Student: The target is the Coenzyme Q-binding protein COQ10 START domain-containing protein from Actinokineospora.

Target sequence: MCHYSHTATAAVPADEVFAYLADVRHLPEFFPRMVSAEPVGEQPSGNREVAIETDVDGERVAAKAWVLVDPETRSLRWGADGPNDYHGCLQVTDIGAGECSIEVSLHTARTDDPDVQSGIEMTVAQLTQAVAAA

Starting nanobody, numbered sequentially along the chain: QVQLVESGGGLVQAGGSLRLSCAASGSLSSSRDMGWYRQAPGKQRELVAAISSERRTDYADSVKGRFTISRDNAKNTVYLQMNSLKPGDTAVYYCNLLYADAFARIDYWGQGTQVTVSS

Predicted complex (target, then binder):
């Protein structure tokens, strides 16, 4: 079992960050290597199904993911169907004074992959930049 | 495009050994996790063994102590040494290459190689 995490603060209110990430079409703006994201349906569980394209070493690769936007906890969860329990969570927490804390965490059953940790660090940095520019 | 070619399957008596090989080619680097899954008739595909590019390994409980996964990064090849084979090991064995980043997980699969263990 592997667990990865990264946290940063942003000088943007938590509700503004969450409103931005709640639209799945914004995902390519802050997830590294994601080229496109489009909602395509709903899984029987109620999770939203999203078709993505990812740039893998110069090749566009299509994939599907489930996504759950939870406004009560200000979180975005995502994962892939399959046997390996691959899922992530982005959590936005109000820390007062118009600021928030952004934490990205990921869980996977397979061994370490170097693109996971660097990817979550870049995701937090790119989300912070995107919401500051908005 | 990633291609995975398995070899080394066949028929063997219980207690015997086989060595599977999987050669990877294409655009993905040799730095990816690779592994072996198996699927018996009427059952779901299950992980048998996985190995990272740094040679960290993981095994299903049912094969620990009998199977050994290894890799040759210069050849982009992963191996599965299967010892003390049992009739319950009979399955199609699939090579797997895993890409994962912060959001996406993408599995690449070989065509499979049949392993049959006679009692």
């Amino acid at each position: 079992m592997c667990h990865y995490s990264h946290t940063a603060t942003a000088a943007v209110p938590a509700d503004e960050v969450f409103a931005y990430l709640a639209d799945v079409r914004h995902l390519p703006e802050f997830f590294p290597r994601m080229v496109s994201a489009e909602p395509v349906g709903e899984q029987p569980s109620g999770n939203r199904e999203v078709a993505i394209e990812t740039d893998v070493d110069g090749e566009r690769v299509a994939a599907k993911a489930w996504v759950l936007v939870d406004p009560e906890t200000r979180s975005l969860r995502w994962g892939a169907d399959g046997p390996n329990d691959y899922h992530g969570c982005l959590q936005v927490t109000d820390i007062g004074a118009g600021e928030c804390s952004i934490e990205v965490s990921l869980h996977t059953a397979r061994t370490d992959d170097p693109d996971v940790q660097s990817g979550i660090e870049m995701t937090v940095a790119q989300l912070t930049q995107a919401v500051a520019a908005a | 495009q990633v291609q995975l070619v398995e070899s080394g399957g066949g028929l063997v008596q219980a207690g015997g050994s086989l060595r599977l090989s999987c050669a990877a080619s294409g655009s993905l680097s040799s730095s990816r996790d690779m592994g072996w899954y198996r699927q018996a008739p009427g059952k779901q595909r299950e992980l048998v063994a996985a190995i990272s590019s740094e040679r960290r390994t993981d095994y299903a409980d049912s094969v620990k102590g009998r199977f050994t996964i290894s890799r040759d990064n210069a050849k982009n090849t992963v191996y599965l040494q299967m010892n003390s084979l049992k009739p319950g090991d009979t399955a199609v064995y699939y090579c797997n290459l895993l890409y994962a980043d912060a959001f996406a997980r993408i599995d690449y699969w070989g065509q499979g190689t049949q392993v049959t263990v006679s009692s």

Tutor: Every structure and binding outcome here is a computational prediction, and none comes from an assay.

Student: The first candidate is R32K+D33Y+N96F. In the binder's CDR1, Arg32 forms salt bridges with target Asp57 and Asp115 but lies near target Arg33, while Asp33 grazes target Arg110, Thr111 and Asp112. In CDR3, Asn96 hydrogen-bonds to that Arg110. Is the combination predicted to be harmful or helpful?

Tutor: Very harmful, apparently, so the starting design remains the running best. No reliable binding arrangement emerges. The aromatic rings may crowd target Arg110, but blame cannot be assigned to any one replacement.

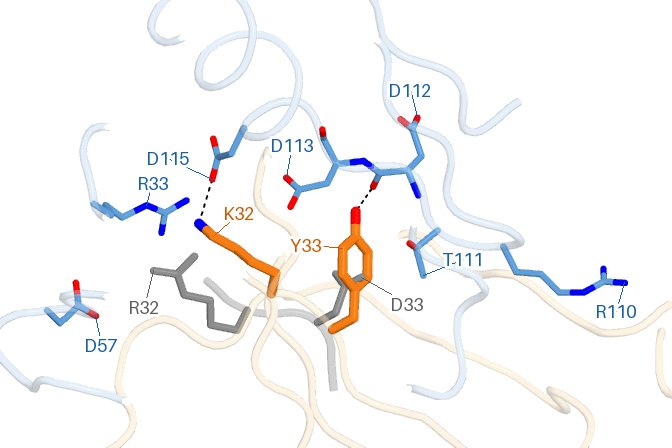
R32K and D33Y near target Arg33, Asp57 and Arg110, with old side chains gray, new ones orange and target residues blue. These views use one predicted model apiece and draw its polar contacts as dashes; the description keeps to bonds found in a majority of the models.

Student: D33Q changes only that lightly touching aspartate. True or false: it is expected to outperform the running best.

Tutor: False, the two would roughly tie. Gln33 lies against target Arg110 and Thr111, hydrogen-bonding to both and to the backbone of Thr111 and Asp112. These bonds may merely replace bonds to water. The running best stays.

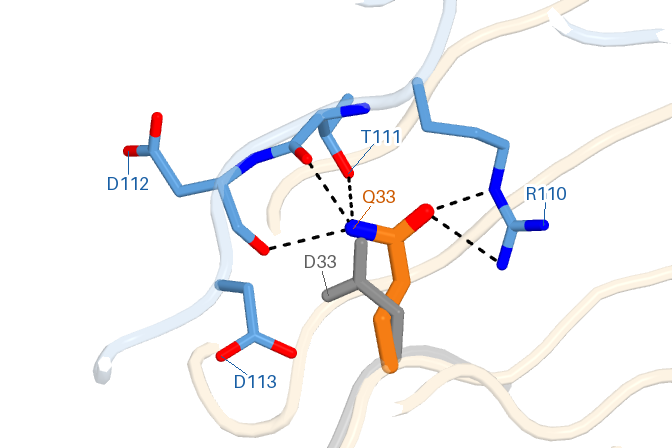
D33Q with target Arg110, Thr111, Asp112 and Asp113.

Student: R32K+S52T+A100Q revisits the binder's salt-bridging Arg32. Ser52 in CDR2 brushes target Asp112, and Ala100 in CDR3 skims target Tyr86, Asp113, Asp115 and Val116. Does this undermine the running best's predicted binding?

Tutor: No, it builds on it and becomes the running best. Lys32 keeps the bridge to target Asp57 and is no longer close to target Arg33, and Thr52 grazes target Thr111. Gln100 hydrogen-bonds to target Thr108 and rests on Val116. Filling space and easing repulsion could both help, though their shares are unknown.

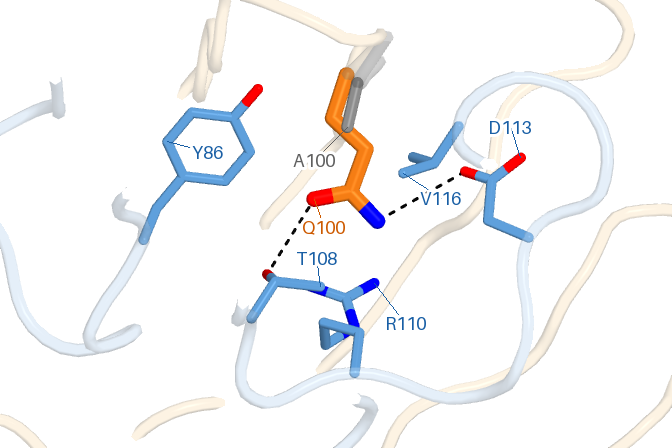
A100Q with target Tyr86, Thr108 and Val116.

Student: Next is L28Y+D101A+A104H. Leu28 in CDR1 leans on target Val56 and Glu59, while Asp101 and Ala104 in CDR3 make backbone hydrogen bonds to target Tyr86. Is it correct that this candidate outperforms the running best in predicted binding?

Tutor: Incorrect; it underperforms badly and is dropped. Tyr28 meets target Val56 and Asp57, His104 hydrogen-bonds to target Thr54, and both backbone bonds survive. However, binder Ala102 loses target Gly119 and binder Ile106 loses target Ala63. CDR3 may be displaced, though no replacement is isolated.

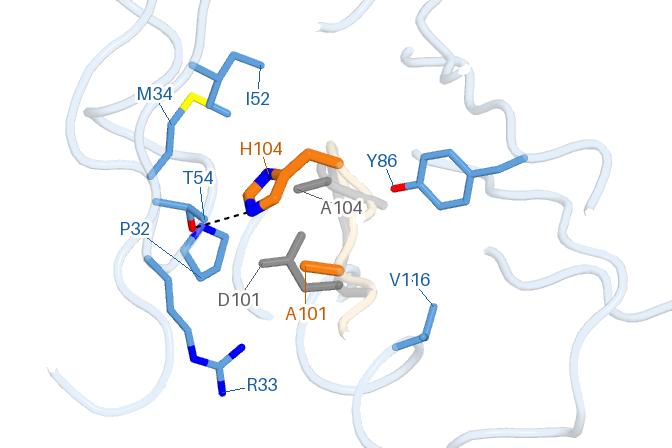
A104H and D101A with target Ile52, Thr54 and Tyr86.

Student: What about R105E? This CDR3 arginine touches target Ala80, Asn84 and Tyr86, hydrogen-bonds to Asn84 and Thr108, and sits near the target's Arg110. Is reversing its charge modelled as harmful or helpful?

Tutor: Helpful, apparently, and it joins the running best. Glu105 keeps the bond to target Asn84 and the packing against Asn84 and Tyr86. Some contacts disappear, but so does a positive charge beside target Arg110, and relief of that repulsion is the likely benefit.

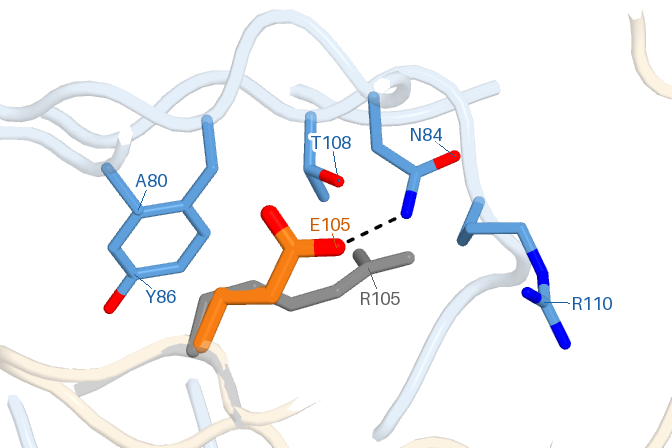
R105E with target Asn84, Tyr86 and Arg110.

Student: A104D replaces the CDR3 alanine whose backbone bonds to target Tyr86. True or false: it would beat the running best in the predictions.

Tutor: False, it would fall far short, so alanine stays. Asp104 keeps the backbone bond and adds one to target Thr54, but binder Ile106 again loses target Ala63. The space probably suits a small side chain, and a partly buried charge would add to the cost.

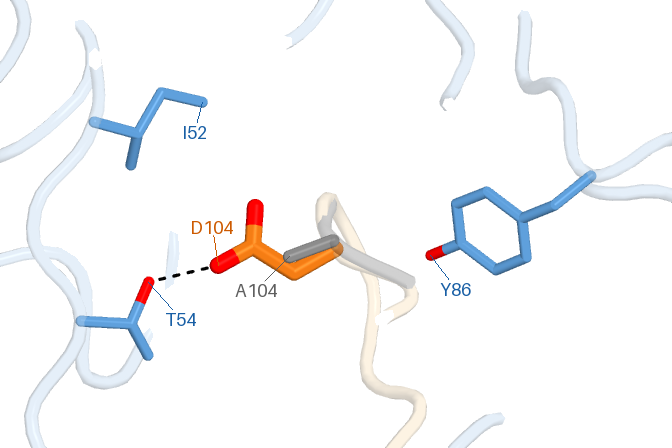
A104D with target Ile52, Thr54 and Tyr86.

Student: In the current running best, binder Leu28 rests on target Val56 alone. Does L28I undermine predicted binding?

Tutor: No, it keeps pace, though it is not adopted. Ile28 also rests on target Val56, and elsewhere binder Arg56 regains a salt bridge to target Asp112. Either hydrophobic shape seems adequate for this contact.

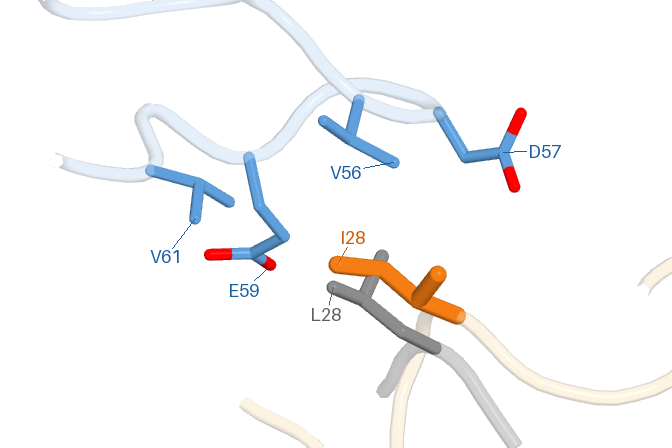
L28I with target Val56, Asp57, Glu59 and Val61.

Student: E54D shortens a CDR2 residue that has no lasting contact with the target. Is it correct to expect it to outperform the running best?

Tutor: Correct; it is predicted to bind better and is carried forward. Asp54 has no lasting contact either. Elsewhere, the backbone of binder Met34 bonds to target Arg110, and binder Asp107 bonds to target Asn84. An indirect effect on loop shape is possible, but local contacts do not explain the gain.

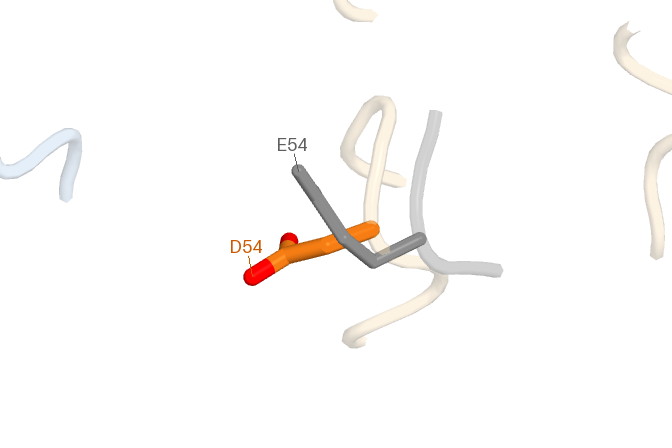
E54D, with no target residue near enough to be drawn.

Student: Ala50 in CDR2 only skims target Arg110 and Thr111. Is A50Q expected to be harmful or helpful?

Tutor: Neither, apparently, so the running best is unchanged. Gln50 packs against and hydrogen-bonds to both, and also bonds to the backbone of target Ala109 and Thr111. Meanwhile, binder Leu47 loses target Arg110, and binder Gln100 loses its bond to target Thr108. Gains and losses may cancel.

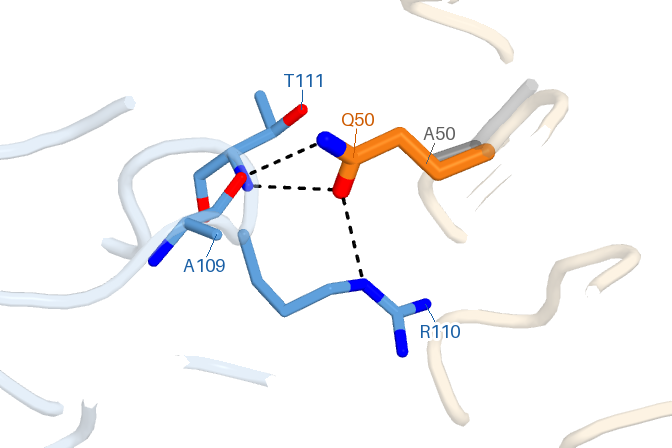
A50Q with target Ala109, Arg110 and Thr111.

Student: Ala102 in CDR3 nestles against target Gly119 and Ile120, and its backbone bonds to target Trp78. True or false: A102S would outperform the running best in modelled binding.

Tutor: False, it would underperform, and it is set aside. Ser102 keeps those contacts and adds a hydrogen bond to target Thr123, while binder Asp107 loses its bond to target Asn84. In this largely nonpolar spot, the new bond probably fails to repay the cost of stripping water from a hydroxyl.

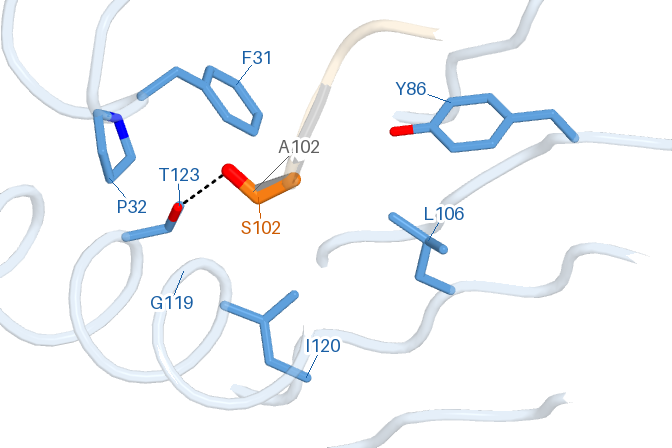
A102S with target Phe31, Gly119, Ile120 and Thr123.

Student: A104L returns to the binder alanine with the backbone bond to target Tyr86. Does it undermine what the running best is predicted to do well?

Tutor: Yes, it undermines it, though less severely than aspartate, and it is not kept. Leu104 reaches target Ile52 and Ala63, but the backbone bonds from binder positions 103 and 104 to target Tyr86 vanish, as does that from binder Ala102 to target Trp78. Even nonpolar bulk seems to shift the loop.

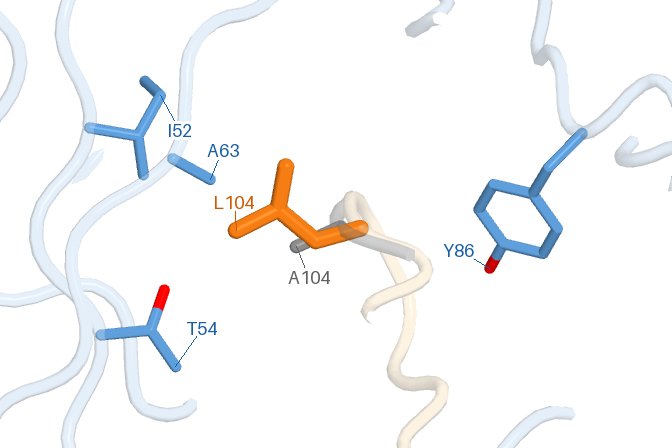
A104L with target Ile52, Thr54, Ala63 and Tyr86.

Student: Now A50L+N96Y+D107M. Binder Ala50 grazes target Arg110 and Thr111, while in CDR3 Asn96 bonds to target Arg110 and Asp107 to target Asn84. Is it correct to predict that this outperforms the running best?

Tutor: Incorrect; it underperforms by a wide margin and is discarded. Leu50 and Tyr96 find no stable contact, and Met107 touches target Pro83. Binder Met34 also loses its backbone bond to target Arg110. Removing polar partners is a plausible cause, but the replacements cannot be judged separately.

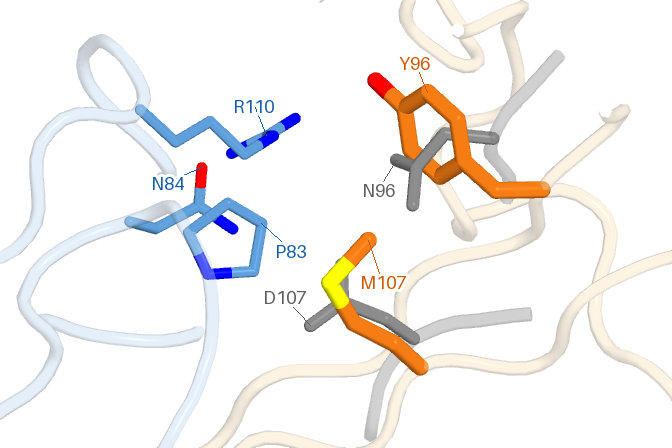
D107M and N96Y with target Pro83, Asn84 and Arg110.

Student: L28I comes up again, now in a running best that carries E54D and whose Leu28 touches target Glu59 as well as Val56. Is it predicted to be harmful or helpful?

Tutor: Harmful, apparently, so leucine stays. Ile28 holds only target Val56, and binder Met34 loses its backbone bond to target Arg110. Isoleucine branches closer to the backbone and may lack the reach, which would explain the earlier tie, when leucine was not touching target Glu59 either.

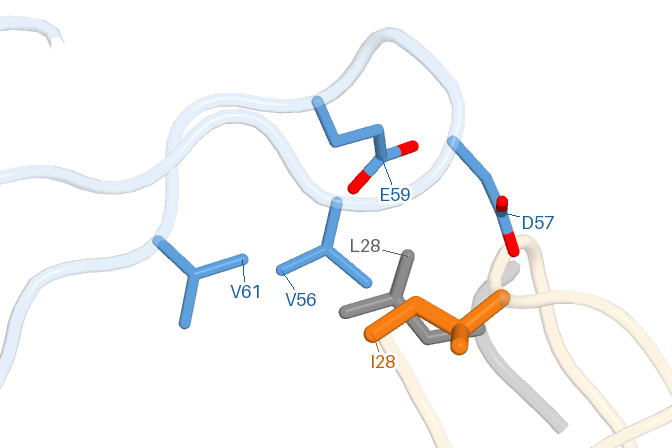
L28I with target Val56, Asp57, Glu59 and Val61.

Student: D107Y replaces the CDR3 aspartate that bonds to target Asn84. True or false: it is expected to outperform the running best.

Tutor: False, it would do much worse and is rejected. Tyr107 lies against target Pro83 and Asn84 and hydrogen-bonds to Asn84, backbone included. Yet binder Met34 and Leu47 lose target Arg110, and binder Leu28 loses target Glu59. The ring may gain its local fit by shifting the whole binder.

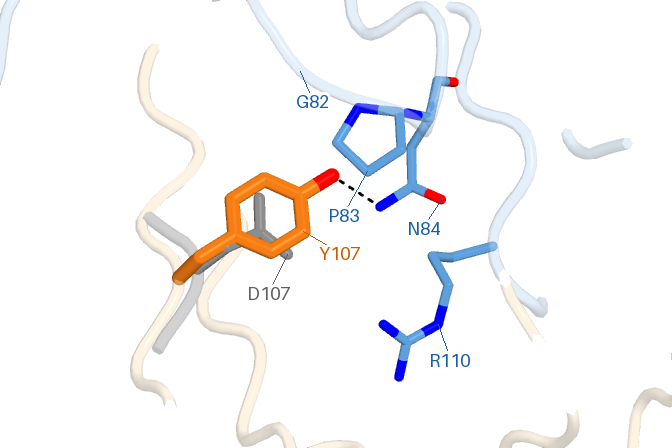
D107Y with target Pro83, Asn84 and Arg110.

Student: Phe103 in CDR3 sits among target Leu27, Phe31, Met34, Ile52, Ala65 and Trp78, with a backbone bond to target Tyr86. Does F103L undermine predicted binding?

Tutor: Yes, severely, so phenylalanine stays. Leu103 keeps the backbone bond but packs only against target Phe31 and Met34. Leucine is hydrophobic too, yet it seems too small to fill the pocket as the ring does.

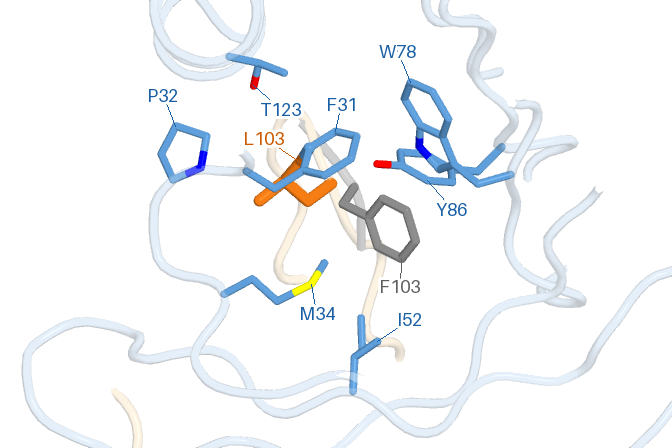
F103L with target Phe31, Met34, Ile52 and Trp78.

Student: Consider L28I+K32A+L98V. Binder Leu28 touches target Val56 and Glu59, Lys32 bridges to target Asp57, and Leu98 in CDR3 lies against target Arg110. Is it correct that this outperforms the running best in the predictions?

Tutor: Incorrect; it underperforms heavily and is not kept. Ile28 merely brushes target Asp57, and Ala32 makes no lasting contact. Val98 still meets target Arg110, but binder Met34 and Tyr37 lose their bonds to it. L28I alone already hurts in this design, and losing the salt bridge may add to that.

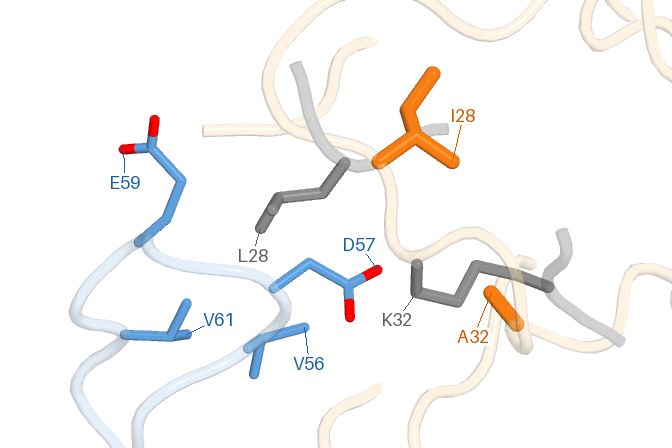
L28I and K32A with target Val56, Asp57, Glu59 and Val61.

Student: Which design is best overall?

Tutor: The one carrying R32K+S52T+E54D+A100Q+R105E. It is predicted to bind far better than the start, with a confidently modelled interface.

Its sequence is: QVQLVESGGGLVQAGGSLRLSCAASGSLSSSKDMGWYRQAPGKQRELVAAITSDRRTDYADSVKGRFTISRDNAKNTVYLQMNSLKPGDTAVYYCNLLYQDAFAEIDYWGQGTQVTVSS

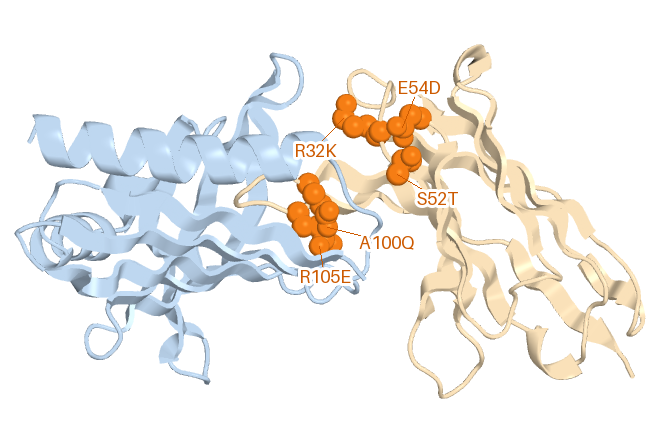
The final complex, target pale blue and binder pale orange, with side chains that differ from the start as orange spheres.

Student: What does this target want from a binder?

Tutor: The predictions favor a CDR3 with a large aromatic, Phe103, in the target's hydrophobic pocket, flanked by small, nonpolar Ala102 and Ala104, with backbone bonds to target Trp78 and Tyr86. Around target Asn84, Thr108 and Arg110, they favor the binder's polar Asn96 and Gln100 and acidic Glu105 and Asp107, although 96 and 100 are only varied in combinations. In CDR1, they favor Leu28 against target Val56 and Glu59, and a positive residue at 32 facing target Asp57. In CDR2, they prefer aspartate to glutamate at 54, for unclear reasons.

They disfavor a smaller side chain at binder position 103, a hydroxyl at 102, bulk or charge at 104, a positive charge at 105 and tyrosine at 107. Extra hydrogen bonds alone bring no predicted gain at 33 or 50, so judge each new contact by what it displaces.